The target was a penicillin acylase family protein from an unclassified Pseudomonas.

Target sequence: MHSFSIQSAAWAACCLLAGTAYAADPAPVAQLSWTSLGVPHIQASDDHGLGEGIGYAYARDNLCLLEDEVLTASGERARYLGRAGTSSSGLDNLTSDIFFQWLNGPEAVQAFWRAQPPAMQQRIAGYVAGVNRYLAQTPTAQQPEQCRNGGWLRPLANDDVIRLVRRMLA

Starting minibinder sequence: KGKKASIRFNTAPSFSGLSEAERRAINRRKLLAFFFHDDDDDELDLLTPEEEAAEIAASLTLR

In silico complex, binder last:
Amino acid sequence: MHSFSIQSAAWAACCLLAGTAYAADPAPVAQLSWTSLGVPHIQASDDHGLGEGIGYAYARDNLCLLEDEVLTASGERARYLGRAGTSSSGLDNLTSDIFFQWLNGPEAVQAFWRAQPPAMQQRIAGYVAGVNRYLAQTPTAQQPEQCRNGGWLRPLANDDVIRLVRRMLA
Amino acid sequence: KGKKASIRFNTAPSFSGLSEAERRAINRRKLLAFFFHDDDDDELDLLTPEEEAAEIAASLTLR
């Protein structure tokens, strides 16, 4: 089983005190372990940390799928992939974009986010941080060939996950 | 303690000959389950029955 620990970026920035080697590692934000079958076990003490672990692991294994779904839920498929292409649902990109620009207008997205309990907001924020950590740590040449040169891979925001969730519920 | 401890979540289900559409649907349900889960859960398993059986078989082999 392989292990990986996610550390807080804010912790790294704040801990340049005196030359005591910060020998004791701070508690990780999340601990990831993969089984021999590649199944991640994510351990954390709060919802944000659980989200960070899941977001990192999911992006590592599904980056192109994830970012394609982000484009779908934002109604941006035709912009980056052309009108004639198709979504995972089999719709042409323009038809798909019309629907999702209607479903996921900014006011609906903001209202949905604000209606969620703090625990869910923390899970979403963690998921965003975990995906973005994978993107920041993974050079373009190591990203999947299917999407790395497409120009549409991007860091996520909380609203991206809200649009994804609203699509999943629709 | 009551703090959240662990989740299992197969991020790349590829067995049983699943189509890409089926994998996407499974992963969507798992992400929804994660986002909406009850705070009382100390462990959350987001494995299909097939994934769970494979993990059990692998753990017995390794003893």
């Amino acid at each position: 089983m392989h292990s990986f620990s996610i550390q807080s970026a804010a912790w790294a920035a704040c801990c340049l005190l005196a030359g005591t080697a910060y020998a004791a590692d701070p508690a990780p934000v999340a601990q990831l372990s993969w089984t021999s079958l590649g199944v991640p076990h994510i351990q954390a003490s709060d919802d944000h940390g659980l989200g960070e672990g899941i977001g990192y692991a999911y992006a590592r294994d599904n980056l192109c799928l994830l970012e394609d779904e982000v484009l779908t839920a934002s109604g941006e498929r035709a912009r980056y992939l052309g009108r004639a292409g198709t979504s995972s649902s089999g719709l042409d990109n323009l038809t798909s974009d019309i629907f999702f620009q209607w479903l996921n207008g900014p006011e609906a997205v903001q209202a949905f986010w604000r209606a969620q309990p703090p625990a869910m907001q923390q899970r979403i924020a963690g998921y965003v941080a975990g995906v973005n950590r994978y993107l920041a740590q993974t050079p373009t040449a190591q990203q999947p060939e299917q999407c790395r040169n497409g120009g549409w891979l991007r860091p996520l925001a909380n609203d991206d996950v809200i649009r994804l969730v609203r699509r999943m519920l629709a | 303690k009551g703090k959240k401890a662990s989740i299992r979540f197969n991020t790349a289900p590829s067995f049983s000959g699943l189509s890409e559409a089926e994998r996407r649907a499974i992963n969507r349900r798992k992400l929804l389950a994660f986002f909406f889960h009850d705070d009382d859960d100390d462990e959350l398993d987001l494995l299909t029955p097939e994934e769970e059986a494979a993990e059990i078989a692998a753990s017995l082999t390794l003893r």

All structures and binding effects described here were predicted by computation, and none was measured experimentally.

The first candidate, carrying R8T and L31R, was a poorer predicted binder than its parent, the starting design. Binder Arg8 had rested against target His41, and Leu31 against target Tyr58, Tyr127 and Met168. The mutant could not be placed reliably, perhaps because a charge suited that nonpolar site badly.

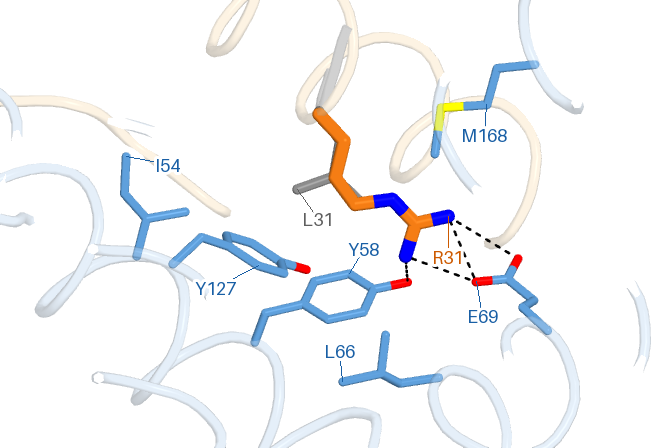
L31R is shown near target Tyr58, Tyr127 and Met168, with the old side chain gray, the new one orange and target residues blue. Only one of the repeated predictions is pictured each time, with dashes for its possible hydrogen bonds; the text counts only contacts that most of the models share.

Combining F9V with E55M was predicted to be damaging. Binder loop residue Phe9 had contacted target Ile54 and Tyr58 and formed a backbone hydrogen bond with Pro40. In a different binding arrangement, the smaller valine met target Trp34 instead, while Met55 lost the glutamate's contacts with target Thr35, Leu37 and Val39.

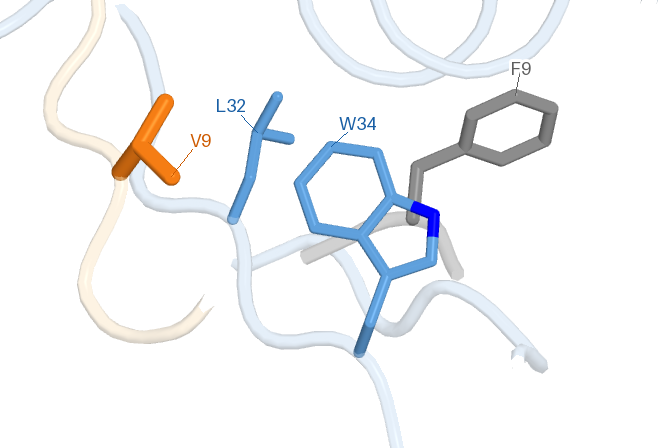
F9V is shown with target Leu32 and Trp34, the parent superimposed on the new pose.

K3R, S6G, R28K and F34N together gave a poorer predicted binder. In the binder's first helix, Phe34 had covered target Leu50, Gly51, Ile54 and Arg123, whereas the small, polar asparagine reached only Ile54, a plausible cost. Lys28 lacked the salt bridge to target Glu69, and the binder shifted, losing backbone bonds to target Ala44 and Pro40.

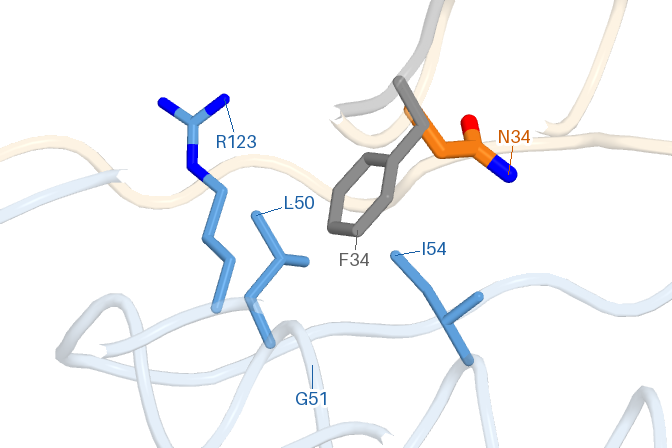
F34N is shown with target Leu50, Gly51, Ile54 and Arg123.

The set K4I, A12K, R24N and L32I was predicted to be tolerated but was not retained. Binder Asn24 kept contact with target Leu65 without the arginine's salt bridges to Asp68 and Glu69, suggesting that these were dispensable. Ile32 preserved nonpolar packing, exchanging target Met168 and Leu169 for Val165 and Met168.

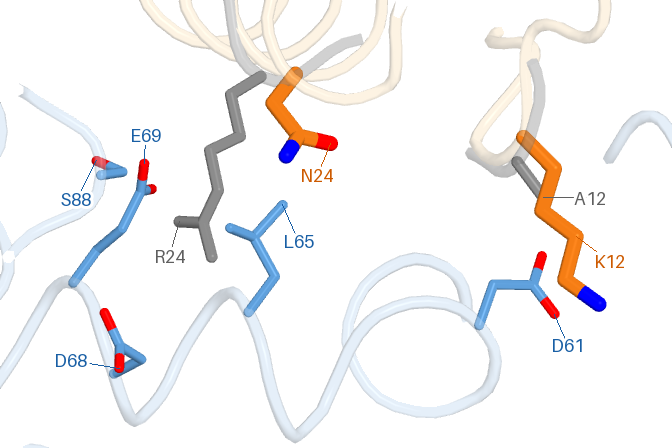
R24N and A12K are shown with target Asp61, Leu65, Asp68 and Glu69.

N10Q with F35K was predicted to be severely damaging. Binder Asn10 had touched only target Val39, but helical Phe35 had nestled among target Met120, Arg123, Ile124, Tyr127, Val161 and Val165. No dependable complex emerged, probably because lysine brought positive charge into a hydrophobic pocket beside an arginine.

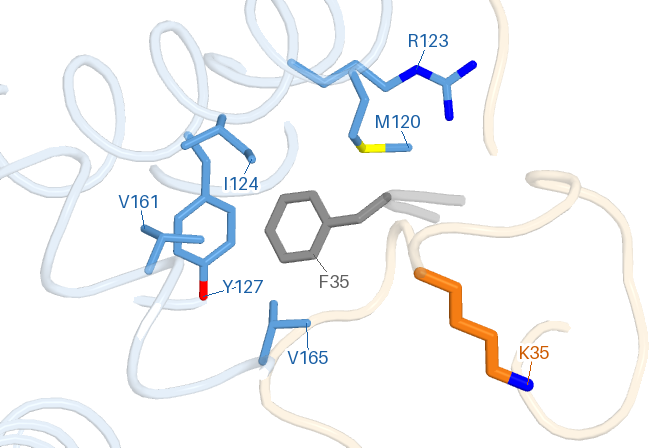
F35K is shown among target Met120, Arg123, Ile124, Tyr127, Val161 and Val165.

R8Q and A12M left predicted binding essentially unchanged, and the parent was kept. These binder loop positions gave up packing against target His41 and Asp61, respectively, so neither contact appeared essential.

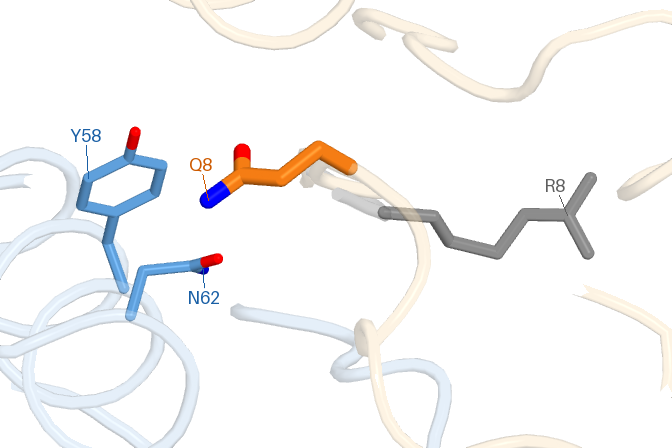
R8Q is shown with target Tyr58 and Asn62, the parent superimposed on the new pose.

The candidate bearing T11S and R28V was a better predicted binder and became the parent. Binder Ser11 kept the loop's hydrogen bonds to target Asp61 and Asn62 and added one to the Ala57 backbone. Val28 still touched target Met168, shedding both the Glu69 salt bridge and a possible repulsion from target Arg167. Either mutation could have supplied the benefit.

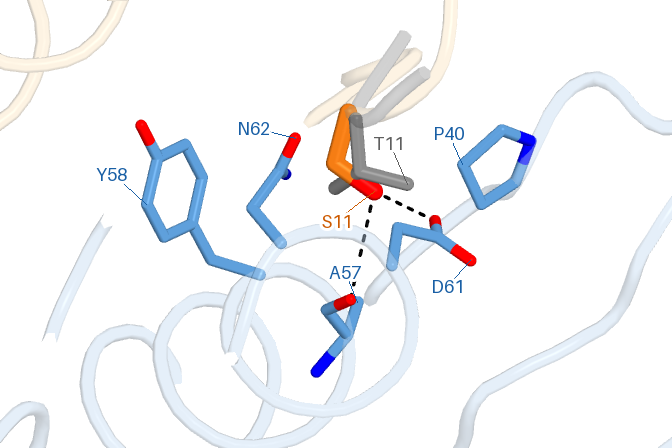
T11S is shown with target Ala57, Tyr58, Asp61 and Asn62.

The reversion V28R, paired with L60V, was predicted to be neutral and was not adopted. Binder Arg28 again lay near both target Glu69 and Arg167. In the binder's third strand, where Leu60 had made no lasting contact, valine packed against target Trp34 and formed backbone hydrogen bonds with target Gln31 and Leu32. The binder also shifted, trading contacts along its first strand.

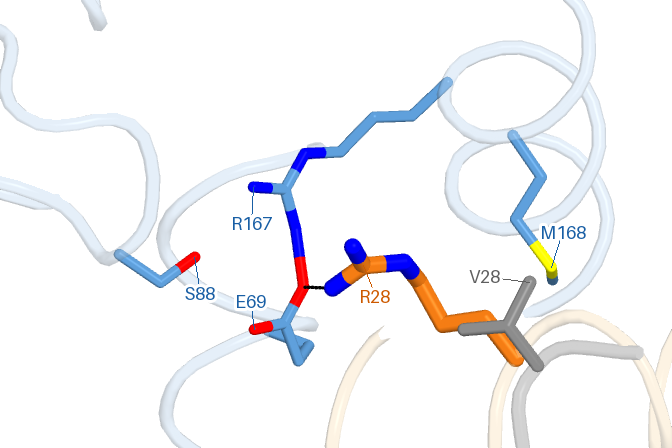
V28R is shown with target Glu69, Arg167 and Met168.

K4I, A5V, V28R and L60I were jointly predicted to be tolerated, leaving the parent in place. In a shifted pose, binder Ile4 met target Gln43, and position 5 switched its backbone pairing from target Ala44 to Ile42. Ile60 engaged target Leu32, Trp34 and Tyr56, a gain possibly offset by the loss of binder Ser11's bonds to target Ala57 and Asp61.

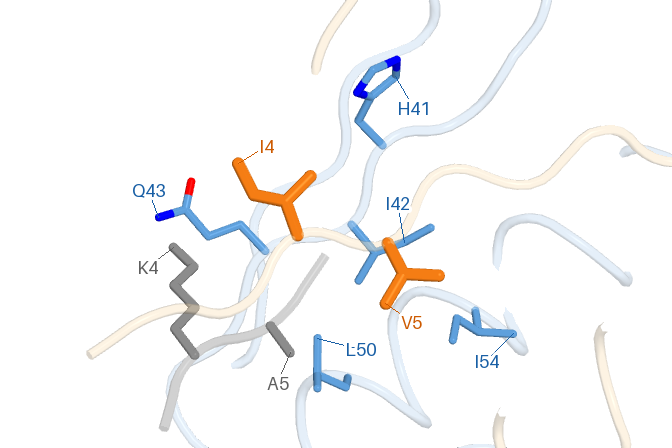
A5V and K4I are shown with target Ile42, Gln43 and Leu50, the parent superimposed on the new pose.

Introducing A12P, R24G, N27F and E55T produced a poorer predicted binder. Binder Pro12 lost contact with target Asp61, and Gly24 with target Leu65 and Ser88; glycine may also have destabilized the helix. Phe27 stayed against target Tyr58, and Thr55 gained a backbone bond to target Ser36 as the binder moved.

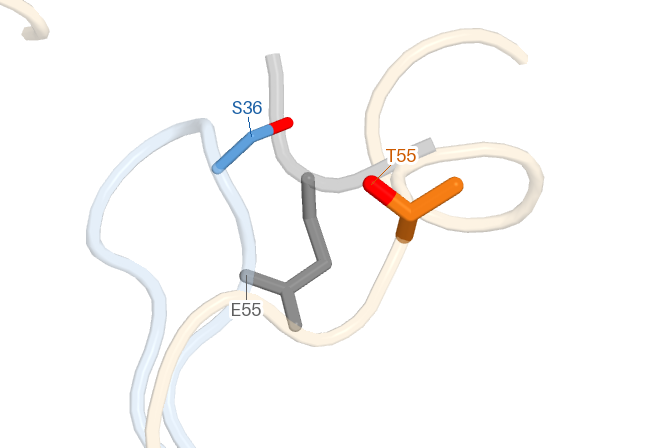
E55T is shown with target Ser36, the parent superimposed on the new pose.

The pair D40N and L47A was predicted to be damaging. Binder position 40 had no persistent partner before or after, and Leu47 had only grazed target Val39, so these loop contacts did not explain the result. Elsewhere, binder Ser11 lost its bond to target Ala57.

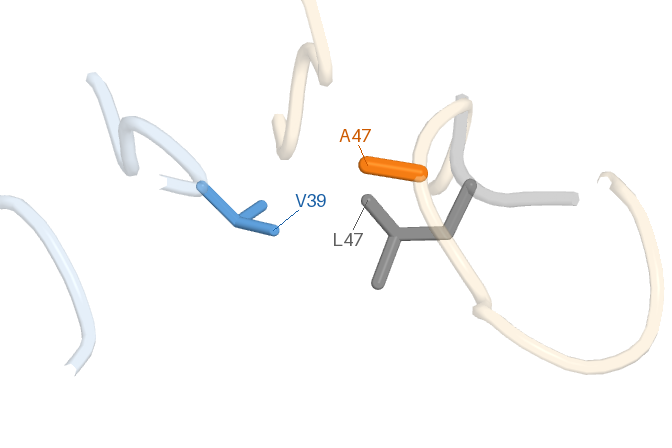
L47A is shown with target Val39.

N10Y, S11G, D39P and D45S were predicted to be advantageous together and were carried forward. Binder Pro39 rested on target Ala119, replacing an aspartate that had bridged to target Arg123 but sat near the like-charged Asp47. Tyr10 and Gly11 only brushed the target, the serine's hydrogen bonds having gone, and Ser45 made no lasting contact. In the first strand, binder Lys3 gained a backbone bond to target Ala44 as Ile7 lost its bond to target Ile42. This realignment or the relief of repulsion may have helped.

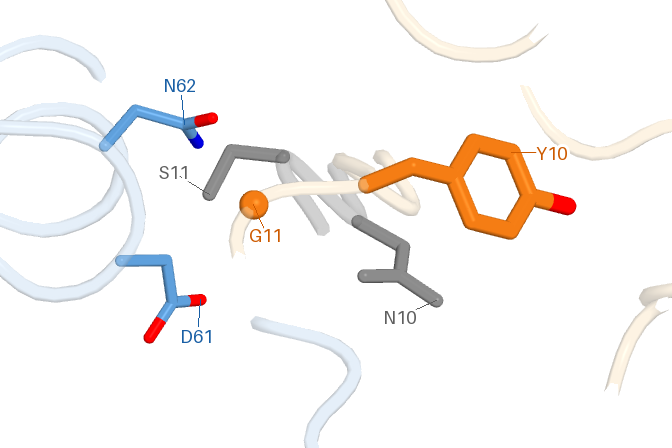
S11G and N10Y are shown with target Asp61 and Asn62, the parent superimposed on the new pose.

With G2K and K4Y, the candidate was a poorer predicted binder. Binder Lys2 took up packing against target Gln43, which Lys4 had provided and Tyr4 scarcely maintained. Binder Arg24 also lost a hydrogen bond to target Ser88, but these small changes offered no clear explanation.

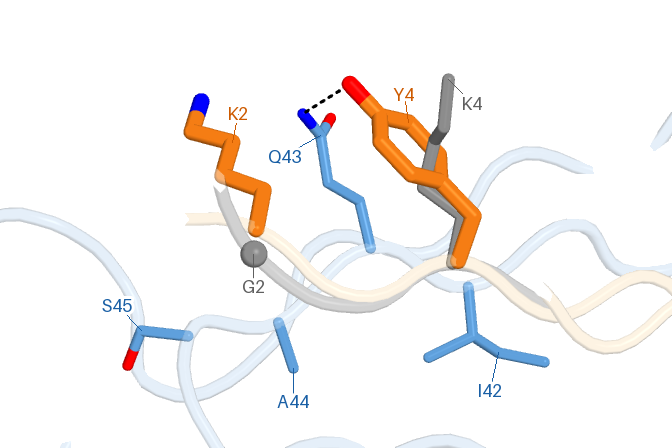
K4Y and G2K are shown with target Ile42, Gln43, Ala44 and Ser45.

L32Y plus H37D was predicted to be strongly damaging. Binder Tyr32 added target Val165 to the leucine's contacts with Met168 and Leu169. Asp37 formed a salt bridge with target Arg123, but the backbone bonds from binder positions 35 and 37 to that arginine disappeared. Their loss, or crowding by the larger tyrosine, may have outweighed the gains.

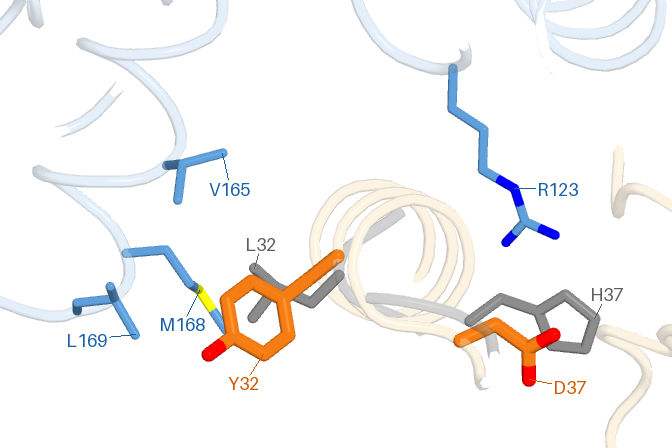
L32Y and H37D are shown with target Arg123, Val165, Met168 and Leu169.

F9Y and L47M yielded a poorer predicted binder. Binder Phe9 had lain against target Ile54 and Tyr58, whereas tyrosine merely skimmed Ile42, suggesting that its hydroxyl was poorly accommodated. Met47, like leucine, hardly reached target Val39. The binder shifted, and its Lys3 lost contacts with target Ala44, Asp46 and Asp47.

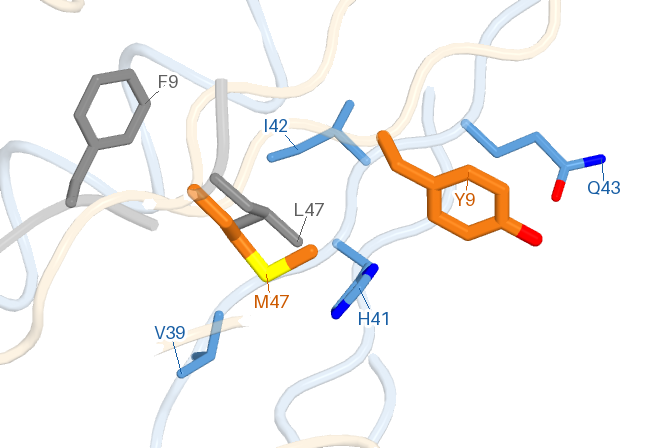
F9Y and L47M are shown with target Val39 and Ile42, the parent superimposed on the new pose.

A58E with L60V was predicted to be highly advantageous, and both were retained. Binder Ala58 had touched target Leu37; glutamate instead formed a salt bridge with target Arg60 and both packed and paired its backbone with Trp34. Val60, unlike leucine, also met Trp34 and made backbone bonds to target Gln31 and Leu32. Anchoring of the third strand probably explained the gain, although neither mutation was tested alone.

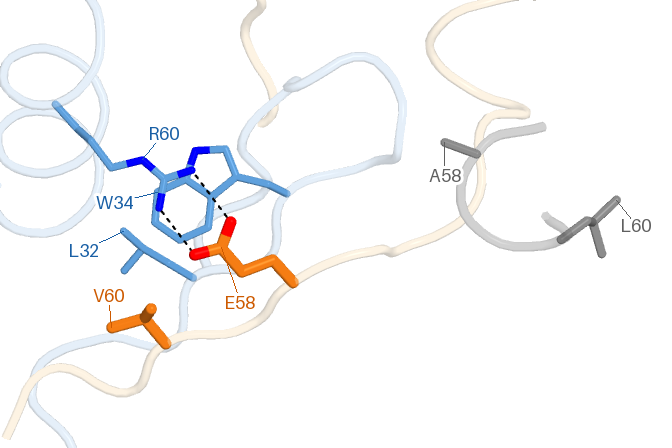
A58E and L60V are shown with target Leu32, Trp34 and Arg60, the parent superimposed on the new pose.

This candidate was the best overall and a far better predicted binder than the starting design, from which it differed by N10Y, T11G, R28V, D39P, D45S, A58E and L60V.

Final sequence: KGKKASIRFYGAPSFSGLSEAERRAINVRKLLAFFFHDPDDDELSLLTPEEEAAEIAESVTLR

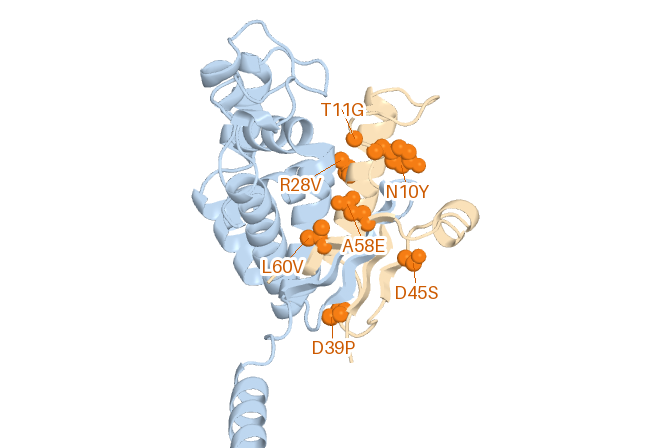
The final complex is shown with the target pale blue, the binder pale orange and side chains differing from the start as orange spheres.

Overall, the predictions favored a binder with a hydrophobic helix face and backbone pairing along two target strands. On the helix, binder Leu31, Leu32, Phe34, Phe35 and Phe36 covered a surface including target Ile54, Tyr127, Val165 and Met168, with loop residue Phe9 against target Tyr58. Binder positions 3, 5 and 7 paired with target Ala44, Ile42 and Pro40, while positions 55 to 62 ran along target Val29 to Ser36. There, the favored combination was an acidic residue at 58 facing target Arg60 and a branched nonpolar residue at 60 against target Trp34. Uncharged residues at binder positions 28 and 39, where the target presented mixed charges, accompanied predicted improvements.

Judged only from combined mutations, the predictions disfavored positive charge at binder positions 31 and 35, a small polar residue at 34, valine or tyrosine at 9, glycine at 24, and tyrosine at 32 together with aspartate at 37.